# Tuning a nanobody against DivK

Our target is the polar-differentiation response regulator DivK from Sphingobacterium: MNKKIFICEDNIHVLNAIMDVLSVTGAELIAELDSTRALERMLTIRPDVLICDIEMPIVSGSELIRLIRKSEILNNVFVLGISASHNGKEASMLAGANAFIEKPFDICDFMAALPF

Our starting nanobody, numbered sequentially along the chain: QVQLVESGGGLVQTGGSLRLSCAASGRTSILNLMGWFRQAPGKEREFVSSINLNSGSTFYANSVKGRFTISRDNAKNTVYLQMNSLKAEDTAVYYCAADISRITTVDDPDYWYYWGQGTQVTVSS

Folding the sequences together gives this model.
């Protein structure tokens, strides 16, 4: 009912596609195109789920995941890593992601990866 | 980057009307949500009204419902707040806000990332 999903993805078209898929959940879908703003926003919003693209400029998704795992407030957030490459899976899981989906993704596989 | 600039504030007598404007510039095509918050001296910023830029759906705080109307231009770059039947309690700095998120909890300012500088509205008896 009041699930908050924070989606960090620098490609607006991919971001909108993710939000379209998630629209059926009824969750609050908080979107962020700029990974450098993500941590500060998450500390305030305190989302239940982070969906995080790995290949982002300046602050990579794996770096962002490591930062939230060090946070007293955010260390238990469920993290779904997303990447166009299989190498992104290893990076995201080592950083502390709970699950990983390779782009392009199947809607069913995407939904099955989430903790709902 | 998105910038928001409010205008239309001023001094008005009780029972009067004002129309606020908020012009968005920059990457405005990414915006899904625009709205208005206000802050009276010594009080927390409170929600006034919002509009979904894609569906046109509107939402109002109970304190302004029936008196205030939010609308937008066809280009979706400017939103307006028509304030009628103004009361002393409406005196505040009015802030425009915008975001790309898809949320139903629009009354929480923490969910809104882009903010204007504010415009003063003063309602005198």
């Amino acid at each position: 009912m009041n699930k908050k999903i924070f989606i960090c993805e620098d490609n607006i078209h991919v971001l909108n596609a993710i939000m379209d898929v998630l629209s059926v959940t009824g969750a609050e879908l908080i979107a962020e195109l700029d990974s450098t703003r993500a941590l500060e926003r998450m500390l305030t919003i305190r989302p239940d789920v982070l969906i995080c693209d790995i290949e982002m400029p300046i602050v990579s998704g794996s770096e962002l995941i490591r930062l939230i795992r060090k946070s007293e407030i955010l260390n238990n957030v469920f993290v779904l890593g997303i990447s166009a490459s299989h190498n992104g899976k290893e990076a995201s899981m080592l950083a502390g992601a709970n699950a990983f989906i390779e782009k392009p993704f199947d809607i069913c596989d995407f939904m099955a990866a989430l903790p709902f | 980057q998105v910038q928001l600039v409010e205008s239309g504030g001023g001094l008005v007598q009780t029972g009067g009307s004002l129309r606020l404007s908020c012009a968005a510039s920059g990457r405005t095509s990414i915006l899904n949500l625009m709205g208005w918050f206000r802050q009276a001296p010594g009080k927390e910023r409170e929600f006034v009204s919002s509009i979904n830029l894609n569906s046109g759906s509107t939402f109002y705080a109970n304190s302004v419902k029936g008196r205030f109307t939010i609308s937008r231009d066809n280009a979706k770059n400017t939103v307006y707040l028509q304030m009628n039947s103004l009361k002393a309690e409406d005196t505040a700095v009015y802030y425009c806000a915008a975001d790309i998120s898809r949320i139903t909890t629009v009354d929480d300012p923490d969910y809104w990332y882009y903010w204007g500088q504010g415009t003063q509205v003063t309602v005198s008896s």

All the structures and binding effects here are computed predictions that experiments would have to confirm.

## 1. R102Y and I103Y

We begin in the nanobody's CDR3 loop with R102Y and I103Y, and the modelled interface deteriorates sharply. Look at what R102 does in the starting design. It forms a salt bridge with the target's D20, hydrogen bonds to N16, lies against M19 and L29, and pairs its backbone with that of L29. Its neighbour I103 rests on the target's E28. With the tyrosines, no reliable binding arrangement emerges. Losing the arginine's charge is a plausible cause, but we cannot separate the changes, and we keep the starting design.

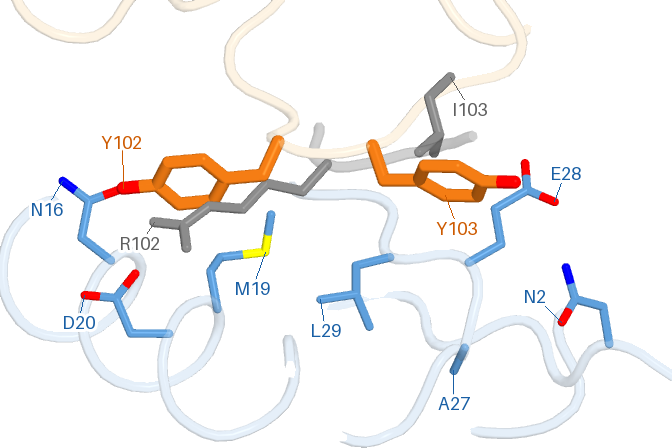
R102Y and I103Y near the target's N16, M19, D20, E28 and L29, with old side chains in gray, new ones in orange and target residues in blue. In every panel, a dashed line is a polar contact in that particular model; the text goes by what most predictions agree on, which may be fewer bonds.

## 2. R102Y and Y111L

Next, R102Y with Y111L is predicted to destabilize the complex severely. The original Y111, also in CDR3, only grazes the target's K4, E28 and R41, so there seems less to lose there than at 102. The variant's placement is again uncertain, and suspicion falls on the missing arginine.

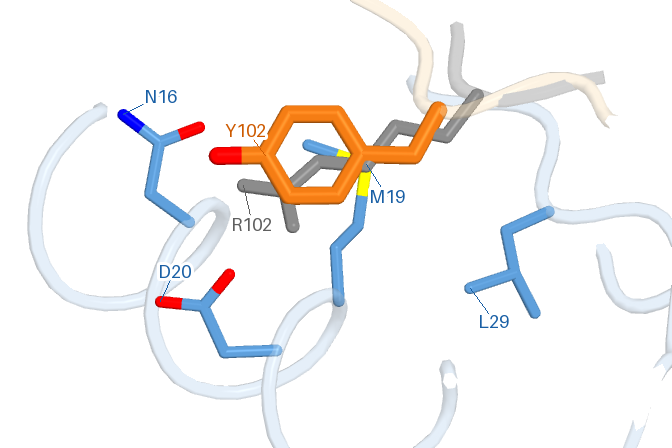
R102Y beside the target's N16, M19, D20 and L29.

## 3. I100S and R102W

With I100S and R102W, the modelled interface deteriorates badly. I100 normally makes nonpolar contact with the target's A31 and L33, which a small, polar serine is poorly suited to replace. Tryptophan offers bulk, but no charge for D20. Either loss could explain why this variant cannot be placed with confidence.

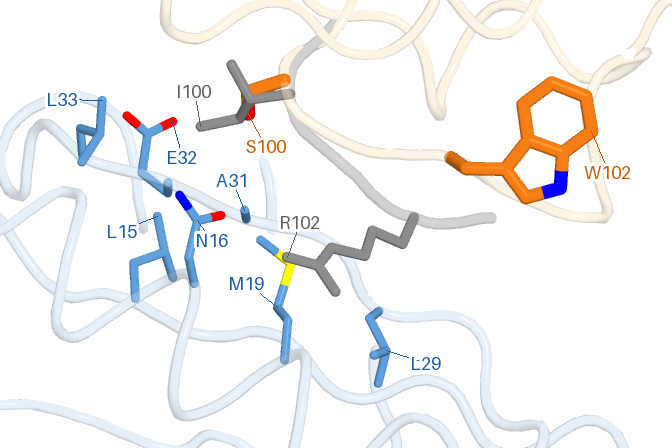
I100S and R102W, laid onto the earlier design's pose, near the target's N16, M19, L29, A31 and L33.

## 4. R102E and Y111T

Now we take R102E with Y111T, and the prediction is a strongly destabilized complex. Glutamate would put a negative charge near the target's D20, probably turning attraction into repulsion, while threonine removes the ring at 111. We have no dependable structure in which to check this.

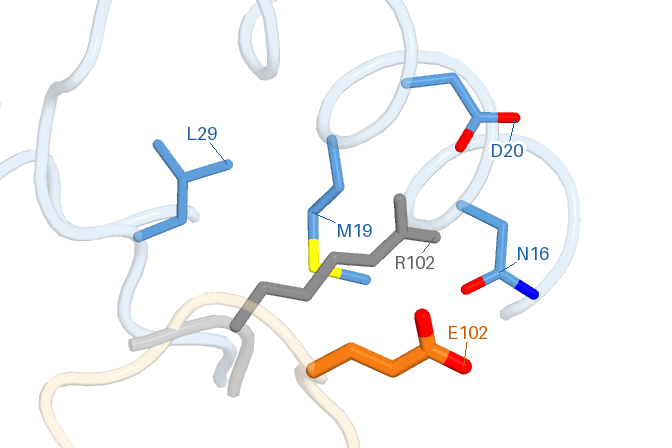
R102E with the target's N16, M19, D20 and L29.

## 5. S101V and Y113Q

Under S101V and Y113Q, the modelled interface deteriorates greatly. In the starting CDR3, S101 touches the target's I30 and hydrogen bonds to the backbone of A31. Y113 lies against the target's helical residues R37 and R41, with a hydrogen bond to R37. Valine has no hydroxyl, and glutamine has no ring to lay along an arginine. The binding arrangement becomes uncertain, and either change could be responsible.

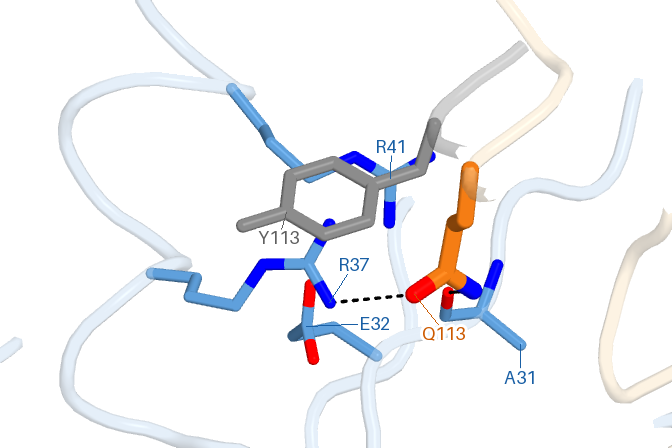
Y113Q near the target's R37 and R41.

## 6. I103F

On its own, I103F is predicted to stabilize the complex substantially. Both isoleucine and phenylalanine rest on E28, in a strand of the target, so a new partner does not explain the gain. The broad ring may simply cover the glutamate's carbon chain better. We carry F103 forward in the best design so far.

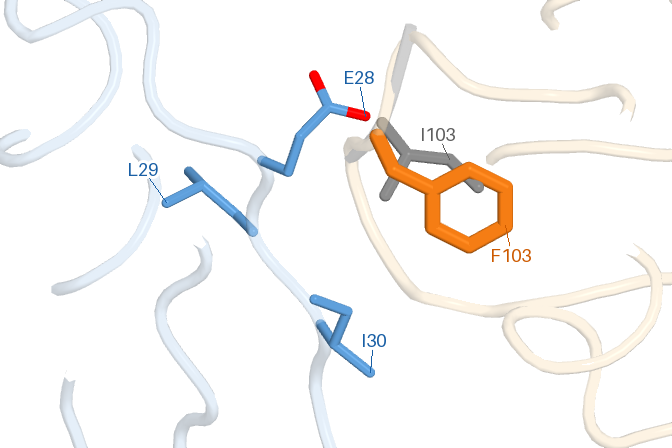
I103F alongside the target's E28, L29 and I30.

## 7. S29D and Y111F

Adding S29D and Y111F leaves the modelled interface about as good as before. Position 29, in the nanobody's CDR1, makes no lasting contact as either residue. F111 keeps the tyrosine's backbone hydrogen bond to the target's R41 and also settles against K4, E28 and I45. Notice that extra contacts need not bring a net gain. We adopt neither change here.

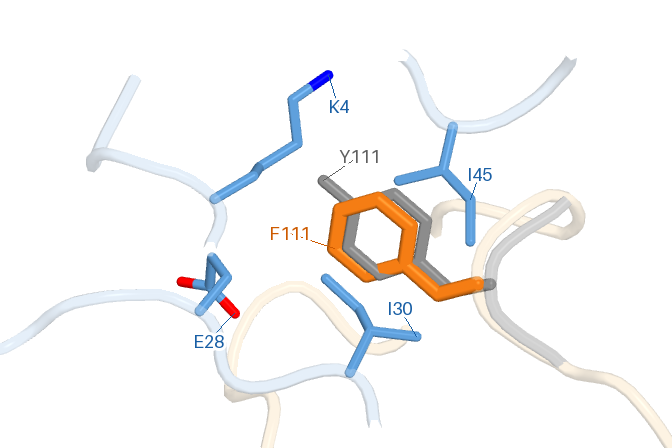
Y111F among the target's K4, E28, I30 and I45.

## 8. S29D and Y114N

When S29D comes with Y114N, the modelled interface improves. D29 still has no stable partner, and in CDR3, N114 gives up the tyrosine's faint contact with the target's R37. Elsewhere, the nanobody's Y111 now leans on E28. A subtle shift of the loop is possible, but the contacts at the changed positions do not explain the benefit. Both changes join the best design so far.

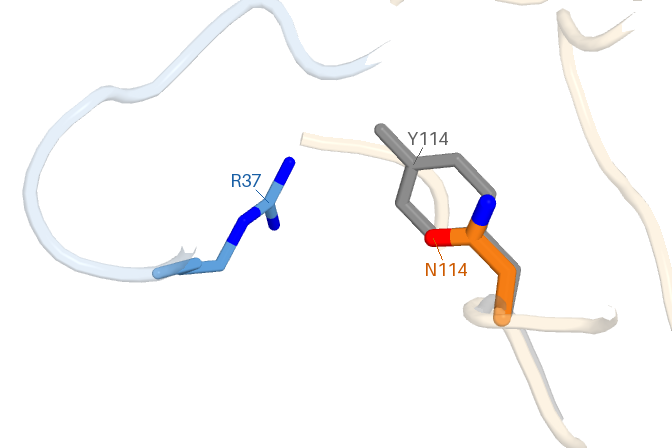
Y114N and the target's R37.

## 9. R102I and T104I

R102I together with T104I is predicted to destabilize the complex markedly. I102 holds none of the arginine's contacts. T104 had hydrogen bonded to the target's E28 through both backbone and side chain, whereas I104 merely brushes L29. Even the salt bridge from the nanobody's D99 to the target's R41 disappears, suggesting that the disturbance spreads along the loop. We set this pair aside.

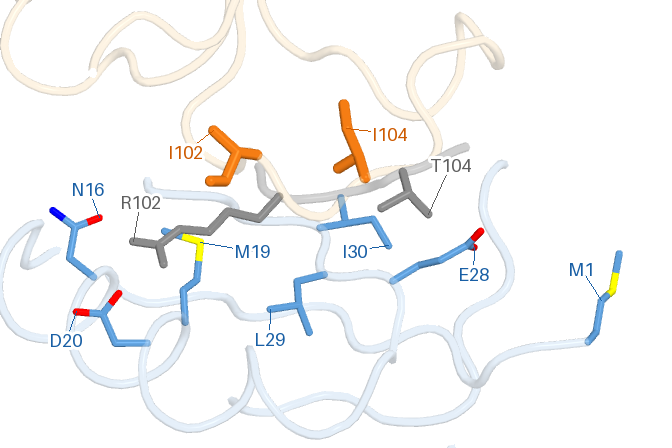
R102I and T104I near the target's N16, M19, D20, E28 and L29.

## 10. D108N and Y111F

Here the pair is D108N and Y111F, and the modelled interface improves. In the best design so far, Y111 contacts the target's E28 and I30, with its backbone bonded to R41. F111 keeps all that and reaches K4 and I45 as well. A nonpolar ring plausibly suits these isoleucines and the carbon chains of the charged residues.

But remember that Y111F brought no net gain in step 7. Removing the charge at CDR3 position 108 may contribute, although neither residue there holds a contact with the target. We keep both changes and credit them jointly.

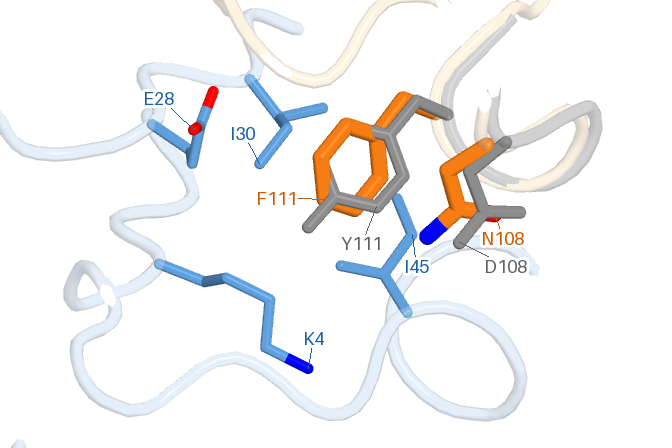
Y111F and D108N, with the target's K4, E28, I30 and I45.

## 11. S101M and F103Y

For S101M with F103Y, we see a large predicted destabilization. Methionine replaces the small serine that bonds to the target's A31 backbone, and tyrosine adds a hydroxyl to the ring on E28. Crowding is a reasonable guess, but the variant's placement is too uncertain to tell us where.

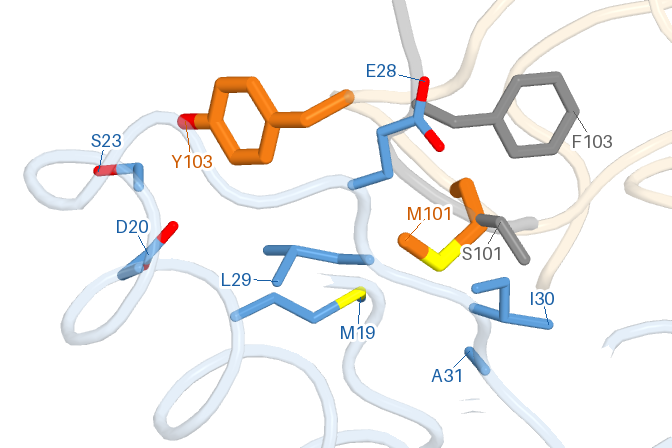
S101M and F103Y near the target's M19, E28, L29, I30 and A31.

## 12. R102G

With R102G alone, the modelled interface deteriorates steeply. Glycine loses the links to the target's N16, M19, D20 and L29, and the neighbouring S101 and F103 come away from the target's I30 and E28. The nanobody's Y113 gains contacts with E32 and a backbone hydrogen bond to R37, without making up the loss. This isolates position 102, and suggests that the arginine also holds its neighbours in place.

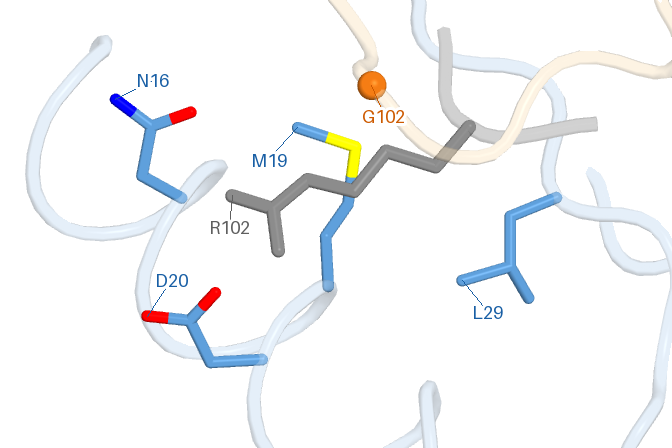
R102G facing the target's N16, M19, D20 and L29.

## 13. T105R and F111V

The combination of T105R and F111V is predicted to destabilize the complex considerably. You might expect arginine to suit the target's E28, but no salt bridge forms. R105 lies against it and keeps the backbone hydrogen bond, while the threonine's side-chain bond is lost. The smaller V111 retains the target's I30 and R41 but lets go of K4, E28 and I45.

The rest of the loop shifts too. R102 loses M19 and its backbone pairing with L29, and new contacts, such as F103 on M19, evidently do not compensate.

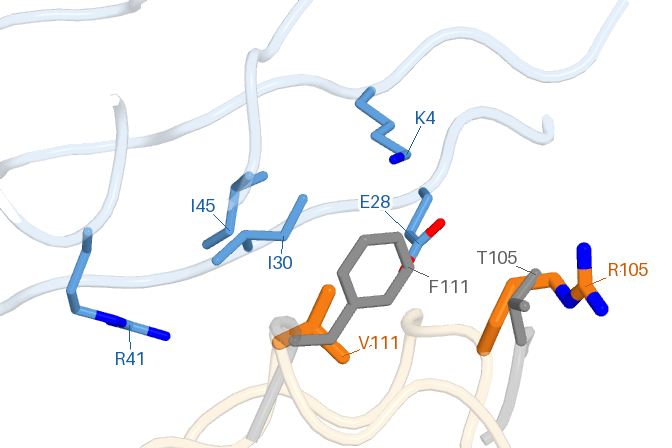
T105R and F111V with the target's K4, E28, I30, R41 and I45.

## 14. S101G

What about S101G by itself? The modelled interface is essentially unchanged in quality. Glycine gives up the contact with the target's I30 and the hydrogen bond to A31, and only skims M19, L29 and A31. So the serine's bond appears dispensable. Small size may matter more, although the larger valine and methionine were only tried alongside other changes. S101 stays.

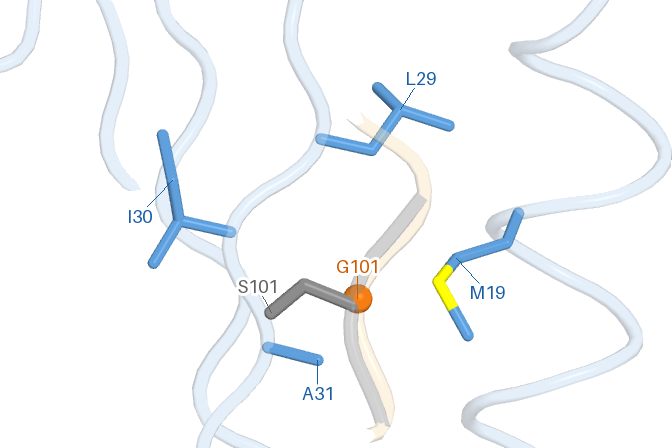
S101G beside the target's M19, L29, I30 and A31.

## 15. D110G and F111Y

Making D110G and F111Y is predicted to leave the stability of the complex about the same. The nanobody's D110 rests on the target's T44, while glycine only grazes T44 and I45. Y111 loses the target's I30 but keeps K4, E28, I45 and the backbone bond to R41. Either ring seems workable here, and we retain D110 and F111.

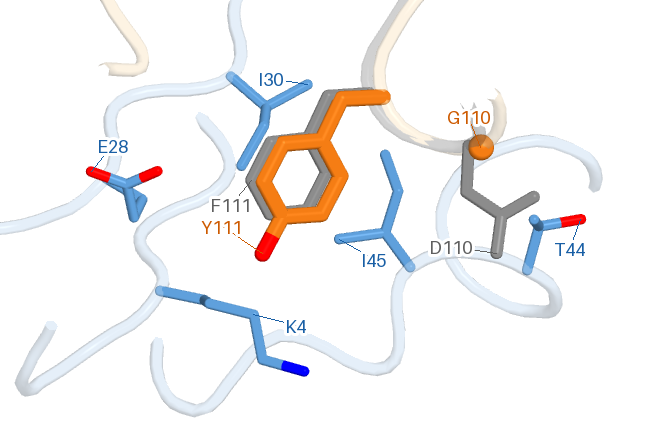
D110G and F111Y near the target's K4, E28, I30, T44 and I45.

## 16. F103K and T104S

After F103K and T104S, the modelled interface deteriorates heavily. Lysine does not pair with the target's E28; it leaves that residue and just brushes L29. Serine, despite its hydroxyl, loses the threonine's hydrogen bonds to E28. Nearby, S101 releases the target's I30 and A31, and R102 loses its bond to N16. Y113 gains the same contacts as in step 12, again without rescue. The shapes of F103 and T104 may help seat the loop, so both remain.

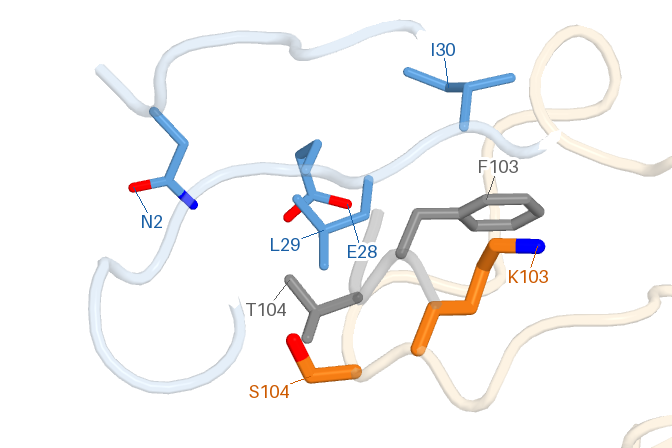
F103K and T104S along the target's E28, L29 and I30.

## 17. R102Y

Taken alone, R102Y is predicted to destabilize the complex strongly. Tyrosine preserves the backbone pairing and side-chain contact with the target's L29, but loses N16, M19 and the salt bridge to D20. Holding the strand is apparently not enough without the long, charged side chain that reaches the helix. We keep the arginine.

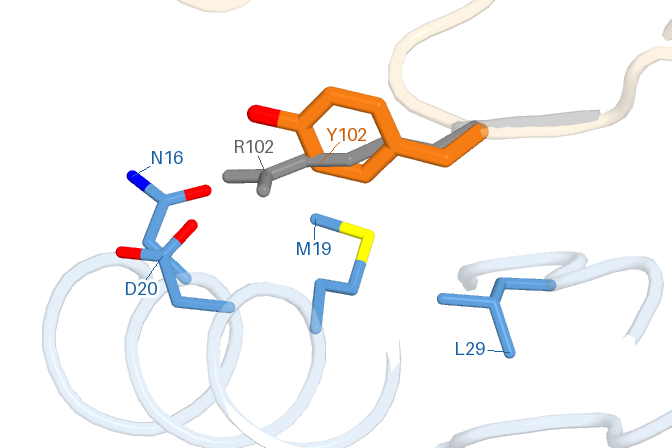
R102Y next to the target's N16, M19, D20 and L29.

## What this target wants

The best design overall comes from step 10 and carries S29D, I103F, D108N, Y111F and Y114N. Its modelled interface is greatly improved over the start, and is predicted with confidence.

Its sequence is: QVQLVESGGGLVQTGGSLRLSCAASGRTDILNLMGWFRQAPGKEREFVSSINLNSGSTFYANSVKGRFTISRDNAKNTVYLQMNSLKAEDTAVYYCAADISRFTTVDNPDFWYNWGQGTQVTVSS

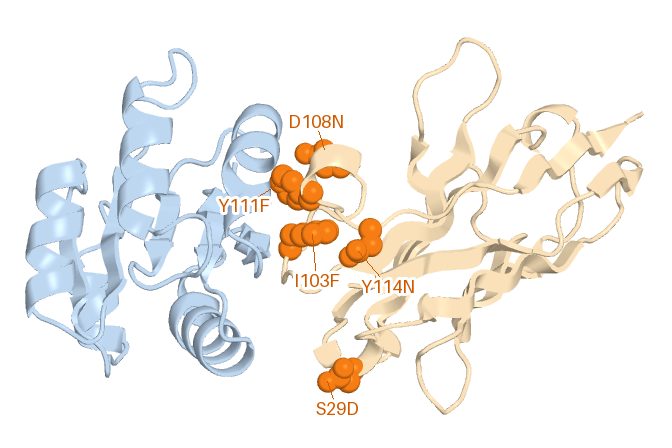
The whole final complex, with the target in pale blue, the nanobody in pale orange and side chains that differ from the start as orange spheres.

The predictions favor an interface carried by CDR3, with arginine at 102 linking the target's N16, M19 and D20 to its strand at L29. Around the target's E28, they favor phenylalanine at 103, the clearest single gain, and hydrogen-bonding threonines at 104 and 105. They also favor a small residue at 101 and an aromatic ring at 111, facing the target's K4, E28, I30 and I45.

The favored design retains the nonpolar I100 on the target's A31 and L33, D99 paired with R41, and Y113 against R37 and R41. In CDR1, the nanobody's I30 rests on the target's I12. None of these positions was tested alone, and the roles of D29, N108 and N114 remain unexplained.

Above all, the predictions argue against replacing R102. With less certainty, because the changes came in pairs, they discourage enlarging 101, shrinking 111, or trading the side chains at 103 and 105 for positive ones just because E28 is negative.